Client: The target is a response regulatory domain-containing protein from unclassified Bosea.

Target sequence: MDGPTGGPRVLILEDEAIIAMDVEGILTDAGFDVMATVASCAAAMDWLVADRVDVALLDLDLLDGSSDLVARRLNDLGIPFVVFSGSSQKNETIHPVFLTGGWLEKPSPAERIVAAVRQAVLPEPVA

Starting nanobody, numbered sequentially: EVQLVESGGGVVQPGGSLRLSCVASRIAISEINVAWYRQTPGNQRDWLATILVSGEIIYADSVKGRFTVSRDNAKNTVYLQMNSLRPEDTALYYCRDTQNNYWGQGTLVTVSS

Structure prediction before any mutation:
């Protein structure tokens, strides 16, 4: 549940280095434990073999192509995700698996990124 | 604000069936993507299925064939029909509105003899 900082653990999938650094900083400042930032589907899949997170933020396309198989893997692991994309959720060419997650359009202000990721985390059970 | 309330959980024997309901308020259920998740006693988290605004339904491989999702717009409700239940299906079941990022409070399903 909690990473080294005590906040929710996040995996970021983003192949644009400046955006990745910006998002990592935004989420870290908001109290999330950013466990990894990866630029490819292969790196994401490798990371997910060894480790777990509470939520993922992913772009539709990474260095090695569409991230739809990563989104499917996140679903198989029960890890909620938010798509962070310049494309509208209503674009008819979007692979349906991406629509099983939350959606955030680029660009977004920091507070909207934080809110989307925080709200995607599965709530704690109430007794 | 949008609220989701799950119901229909209970105790059932292995091989039994249950139907869970996710009732929305302050939004039409037909305008949101609704996902079902569960959390097991060991804190294992599973995504089960999502029904999209279009009506398309995407199932996790682990429940395909046993679980069925449906939507009743007149009752503002999404259902999860669970058949052939097994002890490993014991969990707290949640629905989620992915567009507005709301979770229900969960309904408990216990499968035991």
């Amino acid at each position: 549940m909690d990473g080294p900082t005590g906040g929710p653990r996040v995996l970021i999938l983003e192949d644009e280095a400046i955006i990745a650094m910006d998002v990592e900083g935004i989420l870290t400042d908001a109290g999330f434990d950013v466990m990894a930032t990866v630029a490819s589907c292969a790196a994401a899949m490798d990371w997910l073999v060894a480790d777990r997170v509470d939520v993922a933020l992913l772009d539709l396309d990474l260095l090695d192509g569409s991230s739809d198989l990563v989104a499917r893997r996140l679903n198989d692991l029960g890890i909620p995700f938010v798509v962070f994309s310049g494309s509208s959720q209503k674009n008819e060419t979007i692979h349906p698996v991406f629509l099983t997650g939350g959606w955030l359009e680029k660009p977004s202000p920091a507070e909207r990124i934080v809110a989307a990721v925080r709200q995607a985390v599965l709530p704690e059970p109430v007794a | 604000e949008v609220q989701l309330v799950e119901s229909g959980g209970g105790v059932v024997q292995p091989g039994g069936s249950l139907r869970l309901s996710c009732v929305a308020s302050r939004i039409a259920i037909s305008e949101i993507n609704v996902a079902w998740y569960r959390q097991t006693p060991g804190n294992q988290r599973d995504w089960l299925a999502t029904i999209l605004v279009s009506g398309e339904i995407i199932y996790a491989d682990s429940v395909k064939g046993r679980f069925t999702v449906s939507r009743d717009n007149a009752k503002n409700t999404v259902y999860l029909q669970m058949n052939s239940l097994r002890p490993e299906d014991t969990a707290l079941y949640y629905c989620r509105d992915t567009q507005n990022n709301y979770w229900g409070q969960g309904t408990l399903v216990t499968v035991s003899s």

Consultant: Every structure and change in binding here is a computed prediction, not a laboratory measurement.

Client: What does serine in place of Asn101, in the binder's CDR3, do?

Consultant: It is predicted to stabilize the complex, and this design becomes the parent. Both side chains rest against the target's helical Gln119, so serine may simply fit there more comfortably.

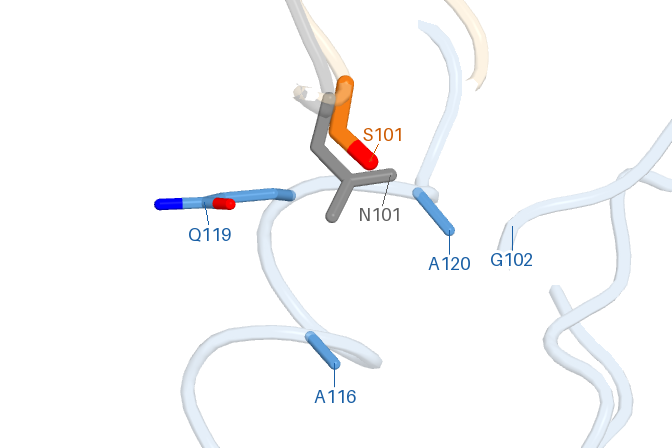
Serine (orange) in place of Asn101 (gray), with target residues including Gln119 and Ala120 in blue. In every panel, a dashed line is a polar contact in that particular model; the text follows the consensus of the predictions, so the two can differ.

Client: And methionine in place of Leu52, in CDR2?

Consultant: That ranks worse, so leucine stays. Either residue touches the target's Leu99, but flexible methionine may fit that hydrophobic neighbor less snugly than branched leucine.

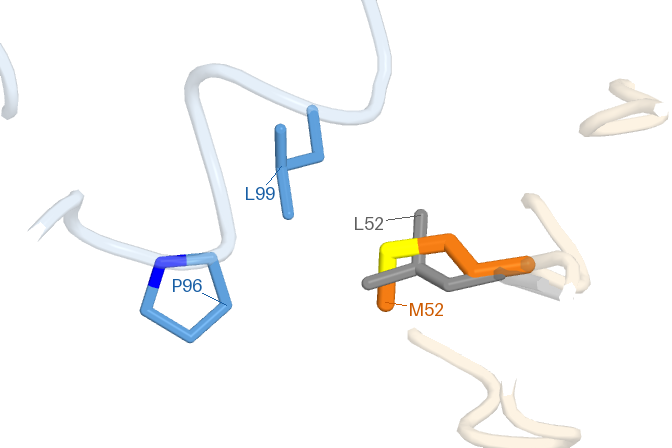
Methionine in place of Leu52, near the target's Pro96 and Leu99.

Client: What about aspartate in place of Ser101?

Consultant: It is computed to be strongly unfavorable. Serine lies against the target's Gln119, while the variant has no reliable binding pose. A negative charge may be costly there.

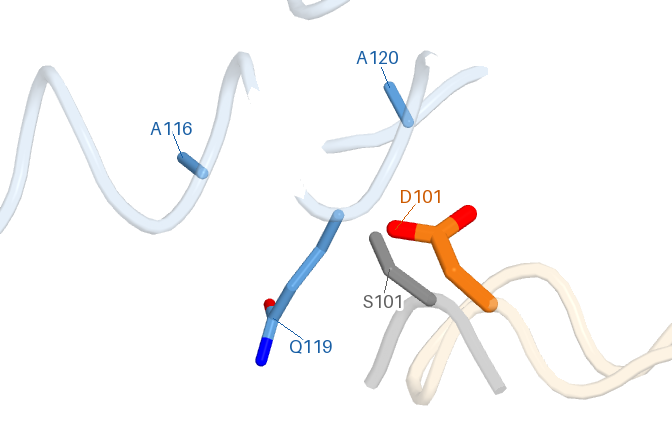
Aspartate in place of Ser101, near the target's Ala116, Gln119 and Ala120.

Client: How does phenylalanine in place of Leu52 fare?

Consultant: It ranks far worse. Leucine's contact with the target's Leu99 gives way to an uncertain placement, suggesting that hydrophobicity alone is not enough.

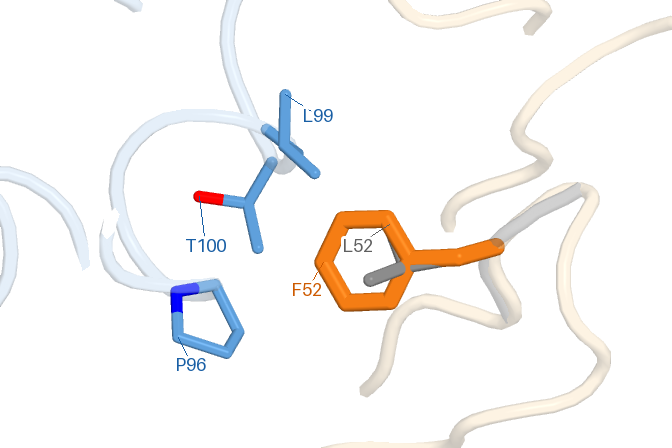
Phenylalanine in place of Leu52, overlaid on the earlier pose by the target's Pro96, Leu99 and Thr100.

Client: And tyrosine in place of Leu52?

Consultant: This is predicted to be very harmful, again leaving no dependable pose. An aromatic ring may be the wrong shape beside the target's Leu99.

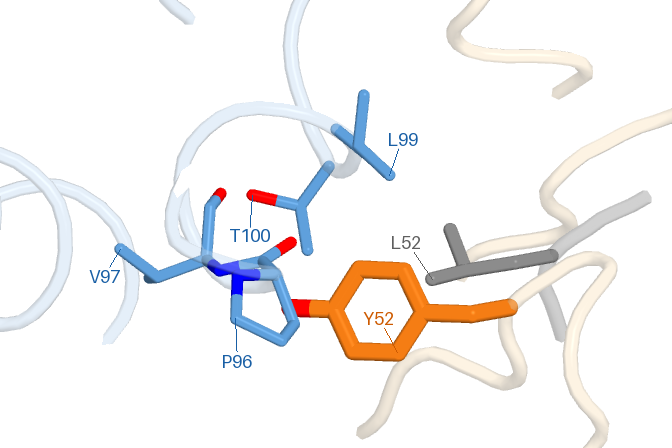
Tyrosine in place of Leu52, near the target's Pro96, Val97, Leu99 and Thr100.

Client: What of leucine in place of Ile58, together with aspartate in place of Tyr59?

Consultant: The pair ranks better and gives the new parent. In the previous parent, Ile58 touches the target's Pro96; leucine also reaches Val97 and Thr100 on that helix. Tyr59 only grazes the target's Arg72, whereas Asp59 makes a backbone hydrogen bond with it. Either change, or both, could be responsible.

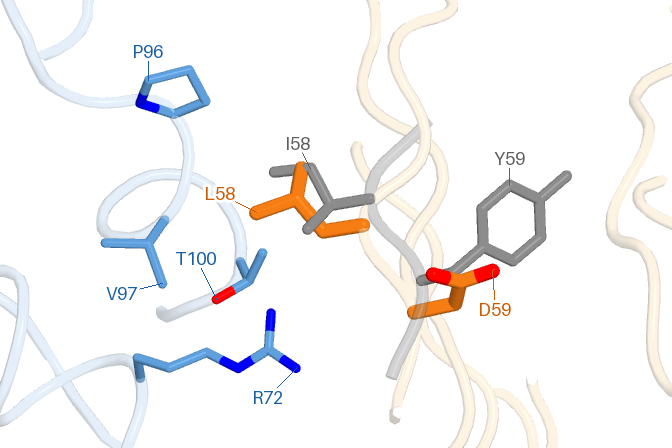
Leucine and aspartate in place of Ile58 and Tyr59, with the target's Arg72, Pro96, Val97 and Thr100.

Client: Then glutamate in place of Asp59?

Consultant: It is predicted to destabilize the complex, so aspartate remains. The backbone bond with the target's Arg72 survives. Elsewhere, binder Tyr94 loses the target's Leu122, and binder Trp103 loses its hold on the target's Gln119 and Ala120. The longer side chain may shift the whole pose.

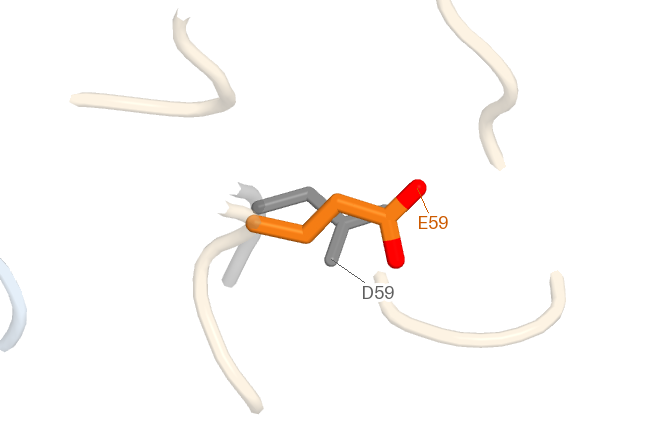
Glutamate in place of Asp59, with no target residue close enough to be drawn.

Client: What happens with glutamine in place of Leu52?

Consultant: The design ranks far worse and cannot be placed reliably. In this parent, leucine covers the target's Pro96 and Leu99, a nonpolar patch that probably suits an amide poorly.

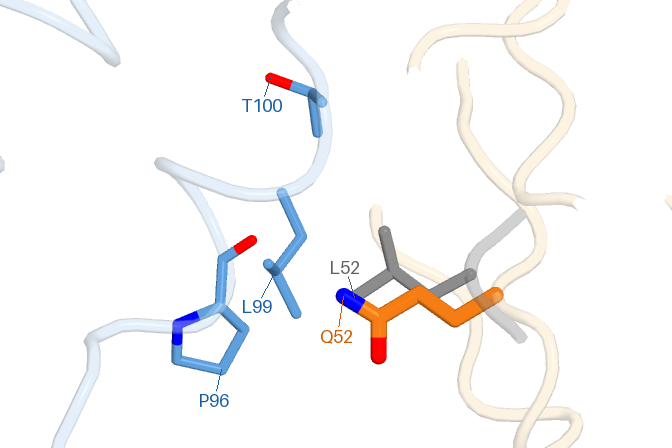
Glutamine in place of Leu52, near the target's Pro96, Leu99 and Thr100.

Client: In CDR3, how about aspartate in place of Arg96 plus leucine in place of Gln99?

Consultant: Together they are computed to be very unfavorable. The parent's Arg96 leans on the target's Ala120, and its Gln99 brushes the target's Gln89. The variant lacks a trustworthy pose, and this step cannot separate the changes.

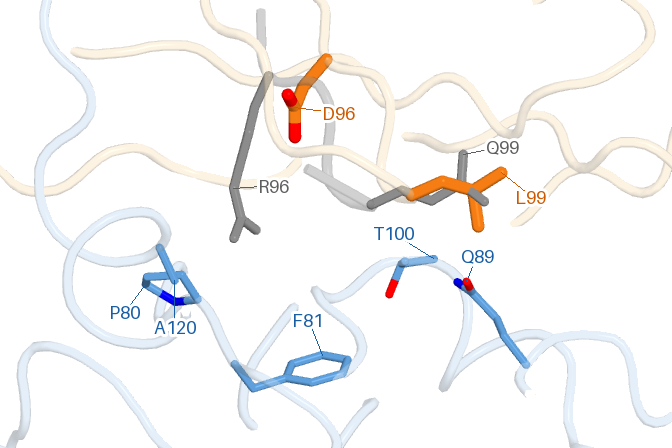
Aspartate and leucine in place of Arg96 and Gln99, with the target's Pro80, Gln89 and Ala120.

Client: And arginine in place of Leu52?

Consultant: It is predicted to destabilize the complex greatly, with no convincing pose. A long, charged side chain seems a poor substitute for leucine against the target's Pro96 and Leu99.

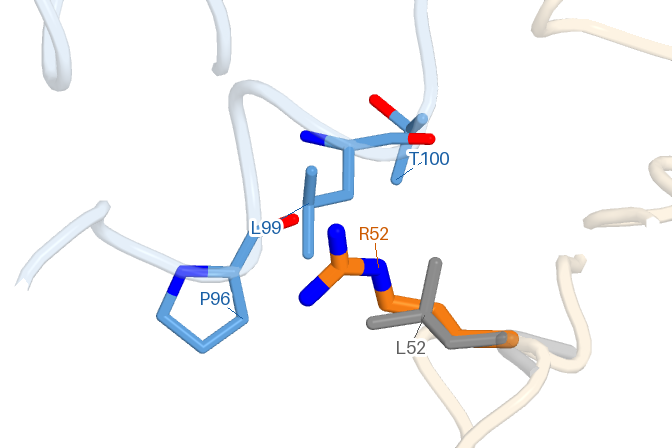
Arginine in place of Leu52, overlaid on the earlier pose by the target's Pro96, Leu99 and Thr100.

Client: What about threonine in place of Ala28, in CDR1, with asparagine in place of Ser101?

Consultant: That combination ranks far worse, and its placement is uncertain. Ala28 has no consistent target contact, while Ser101 meets the target's Gln119. This casts suspicion on asparagine without isolating it.

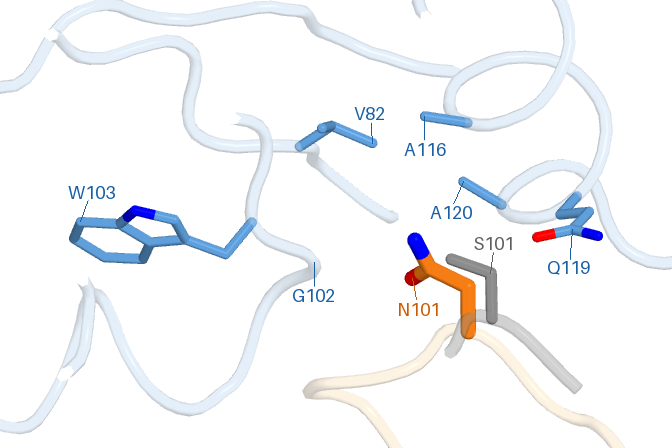
Asparagine in place of Ser101, near the target's Ala116, Gln119 and Ala120.

Client: How does glutamate in place of Arg96 do?

Consultant: The change is predicted to be very harmful. Unlike arginine, glutamate keeps no steady contact with the target's Ala120. Binder Trp103 also loses that residue and its hydrogen bond to the target's Gln119 backbone. This largely nonpolar spot probably disfavors an acid.

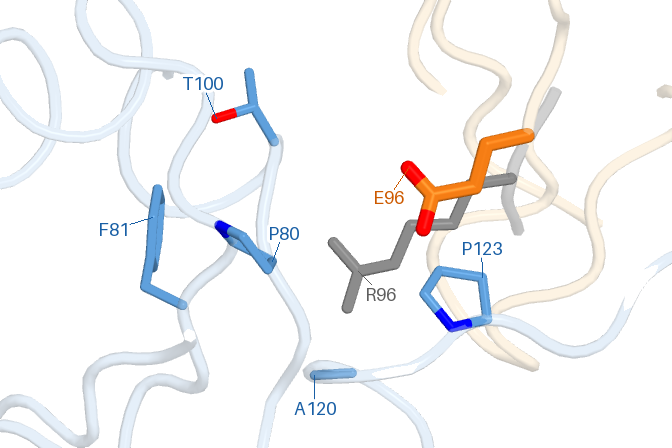
Glutamate in place of Arg96, near the target's Pro80, Phe81 and Ala120.

Client: And asparagine in place of Ser101 alone?

Consultant: It ranks far worse, so a large drop does not require the Ala28 change. Asparagine still touches the target's Gln119, and the contacts do not explain the loss.

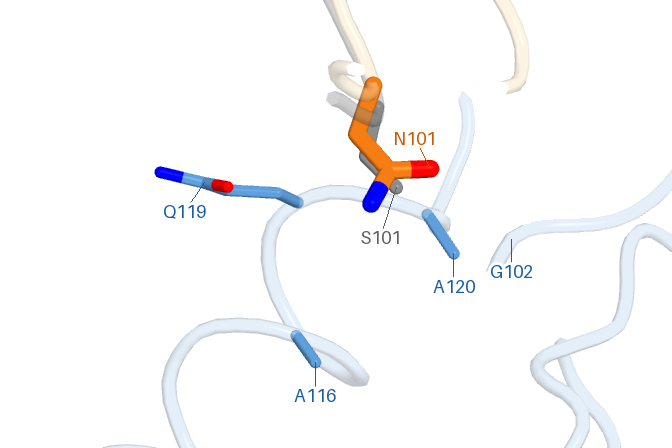
Asparagine in place of Ser101, beside the target's Gly102, Ala116, Gln119 and Ala120.

Client: What does arginine in place of Ser101 do?

Consultant: It is computed to be unfavorable. Serine's contact with the target's Gln119 disappears, and binder Trp103 loses the target's Ala120 and its bond to Gln119. Binder Arg96 picks up that backbone bond and the target's Leu122, but binder Lys64 nears the target's like-charged Arg72. Arginine costs less than aspartate or asparagine, so size alone cannot explain this position.

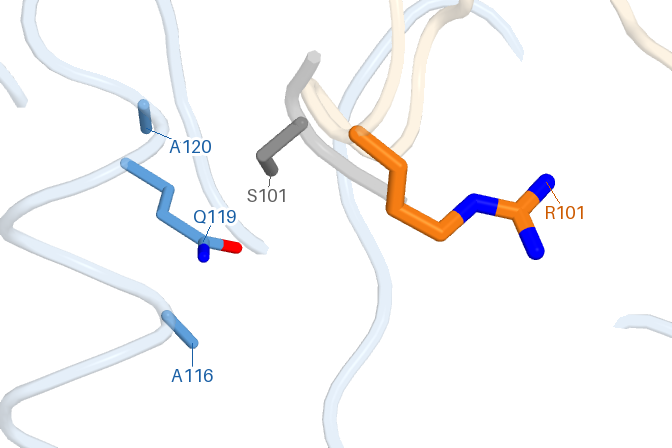
Arginine in place of Ser101, near the target's Ala116, Gln119 and Ala120.

Client: What about tryptophan in place of Arg96?

Consultant: It is predicted to stabilize the complex greatly, and it enters the parent. Tryptophan keeps arginine's contact with the target's Ala120 and adds Pro80 and Gly101, while binder Leu92 gains the target's Pro125. The broad ring plausibly covers these small, nonpolar residues without burying a charge.

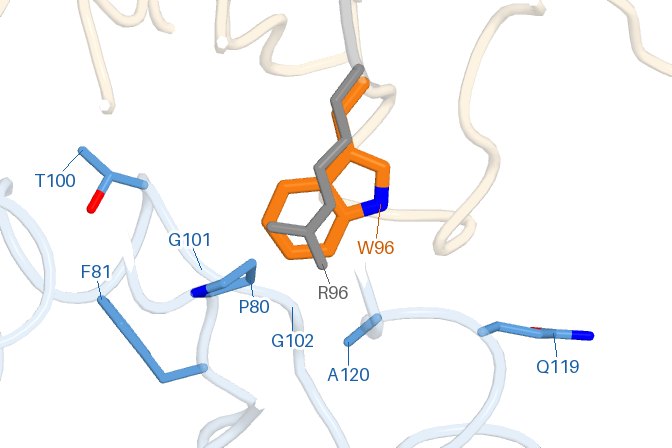
Tryptophan in place of Arg96, with the target's Pro80, Gly101 and Ala120.

Client: And leucine in place of Glu56, in CDR2?

Consultant: It is predicted to be harmless but no help, so glutamate stays. Both touch the target's Pro96, suggesting that charge matters little here.

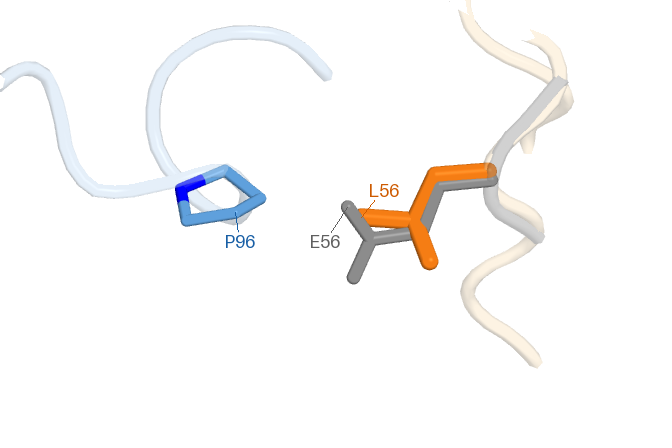
Leucine in place of Glu56, beside the target's Pro96.

Client: How about aspartate in place of Leu52?

Consultant: It ranks worse, and leucine is kept. Aspartate loses the target's Pro96 and only skims Leu99. Binder Thr98 loses the target's Thr100 and moves its hydrogen bond from the target's Leu99 backbone to Gly101. New contacts, from binder Arg45 to target Gly78 and binder Gln99 to target Gln89, apparently cannot replace the hydrophobic packing.

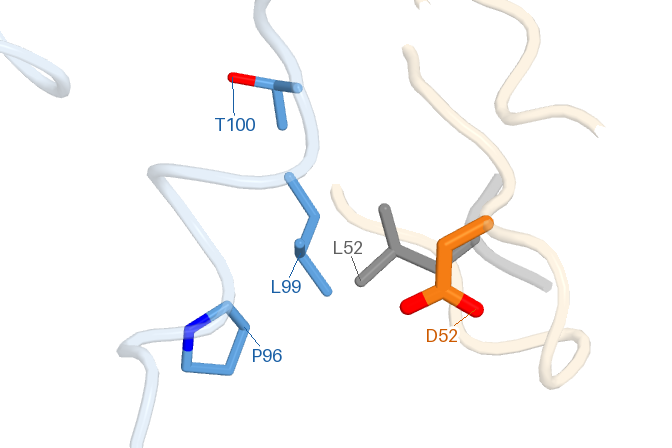
Aspartate in place of Leu52, near the target's Pro96, Leu99 and Thr100.

Client: Which design is best overall?

Consultant: The one carrying Leu58, Asp59, Trp96 and Ser101. It ranks far better than the start, and its predicted interface is confident.

Its sequence: EVQLVESGGGVVQPGGSLRLSCVASRIAISEINVAWYRQTPGNQRDWLATILVSGEILDADSVKGRFTVSRDNAKNTVYLQMNSLRPEDTALYYCWDTQNSYWGQGTLVTVSS

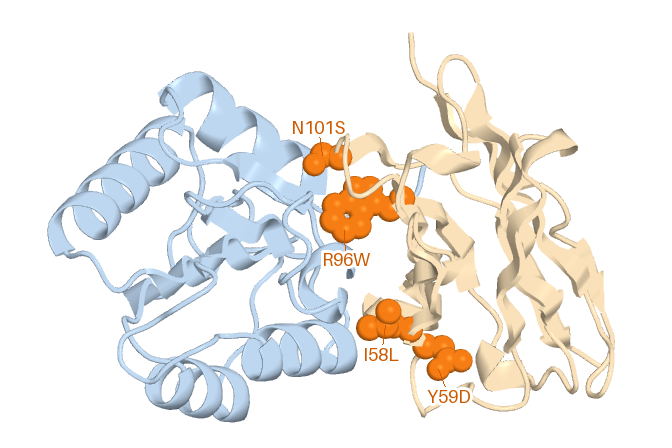
The final complex, with the target pale blue, the binder pale orange and changed side chains as orange spheres.

Client: So what does this target want from a binder?

Consultant: The predictions favor covering its nonpolar surfaces while hydrogen bonding to its backbone. The target's Pro80, Gly101 and Ala120 favor a broad aromatic, binder Trp96. Its helix around Pro96 to Thr100 suits leucine at binder position 52 and accommodates Leu58, although that came paired with Asp59. Beside the target's Gln119, small, neutral Ser101 does best.

Unchanged residues also carry the modelled interface. Binder Asn33 and Thr98 bond to the target's Leu99 backbone, and binder Trp103 to the backbone from Gln119 to Val121. Framework Gln39, Leu92 and Tyr94 line the target's tail from Leu122 to Pro125, and binder Arg45 forms a salt bridge with the target's Asp54.

On the binder, the predictions argue against acids at 96, glutamate at 59, asparagine or charged residues at 101, and every tested replacement for Leu52, especially aromatics, glutamine and arginine.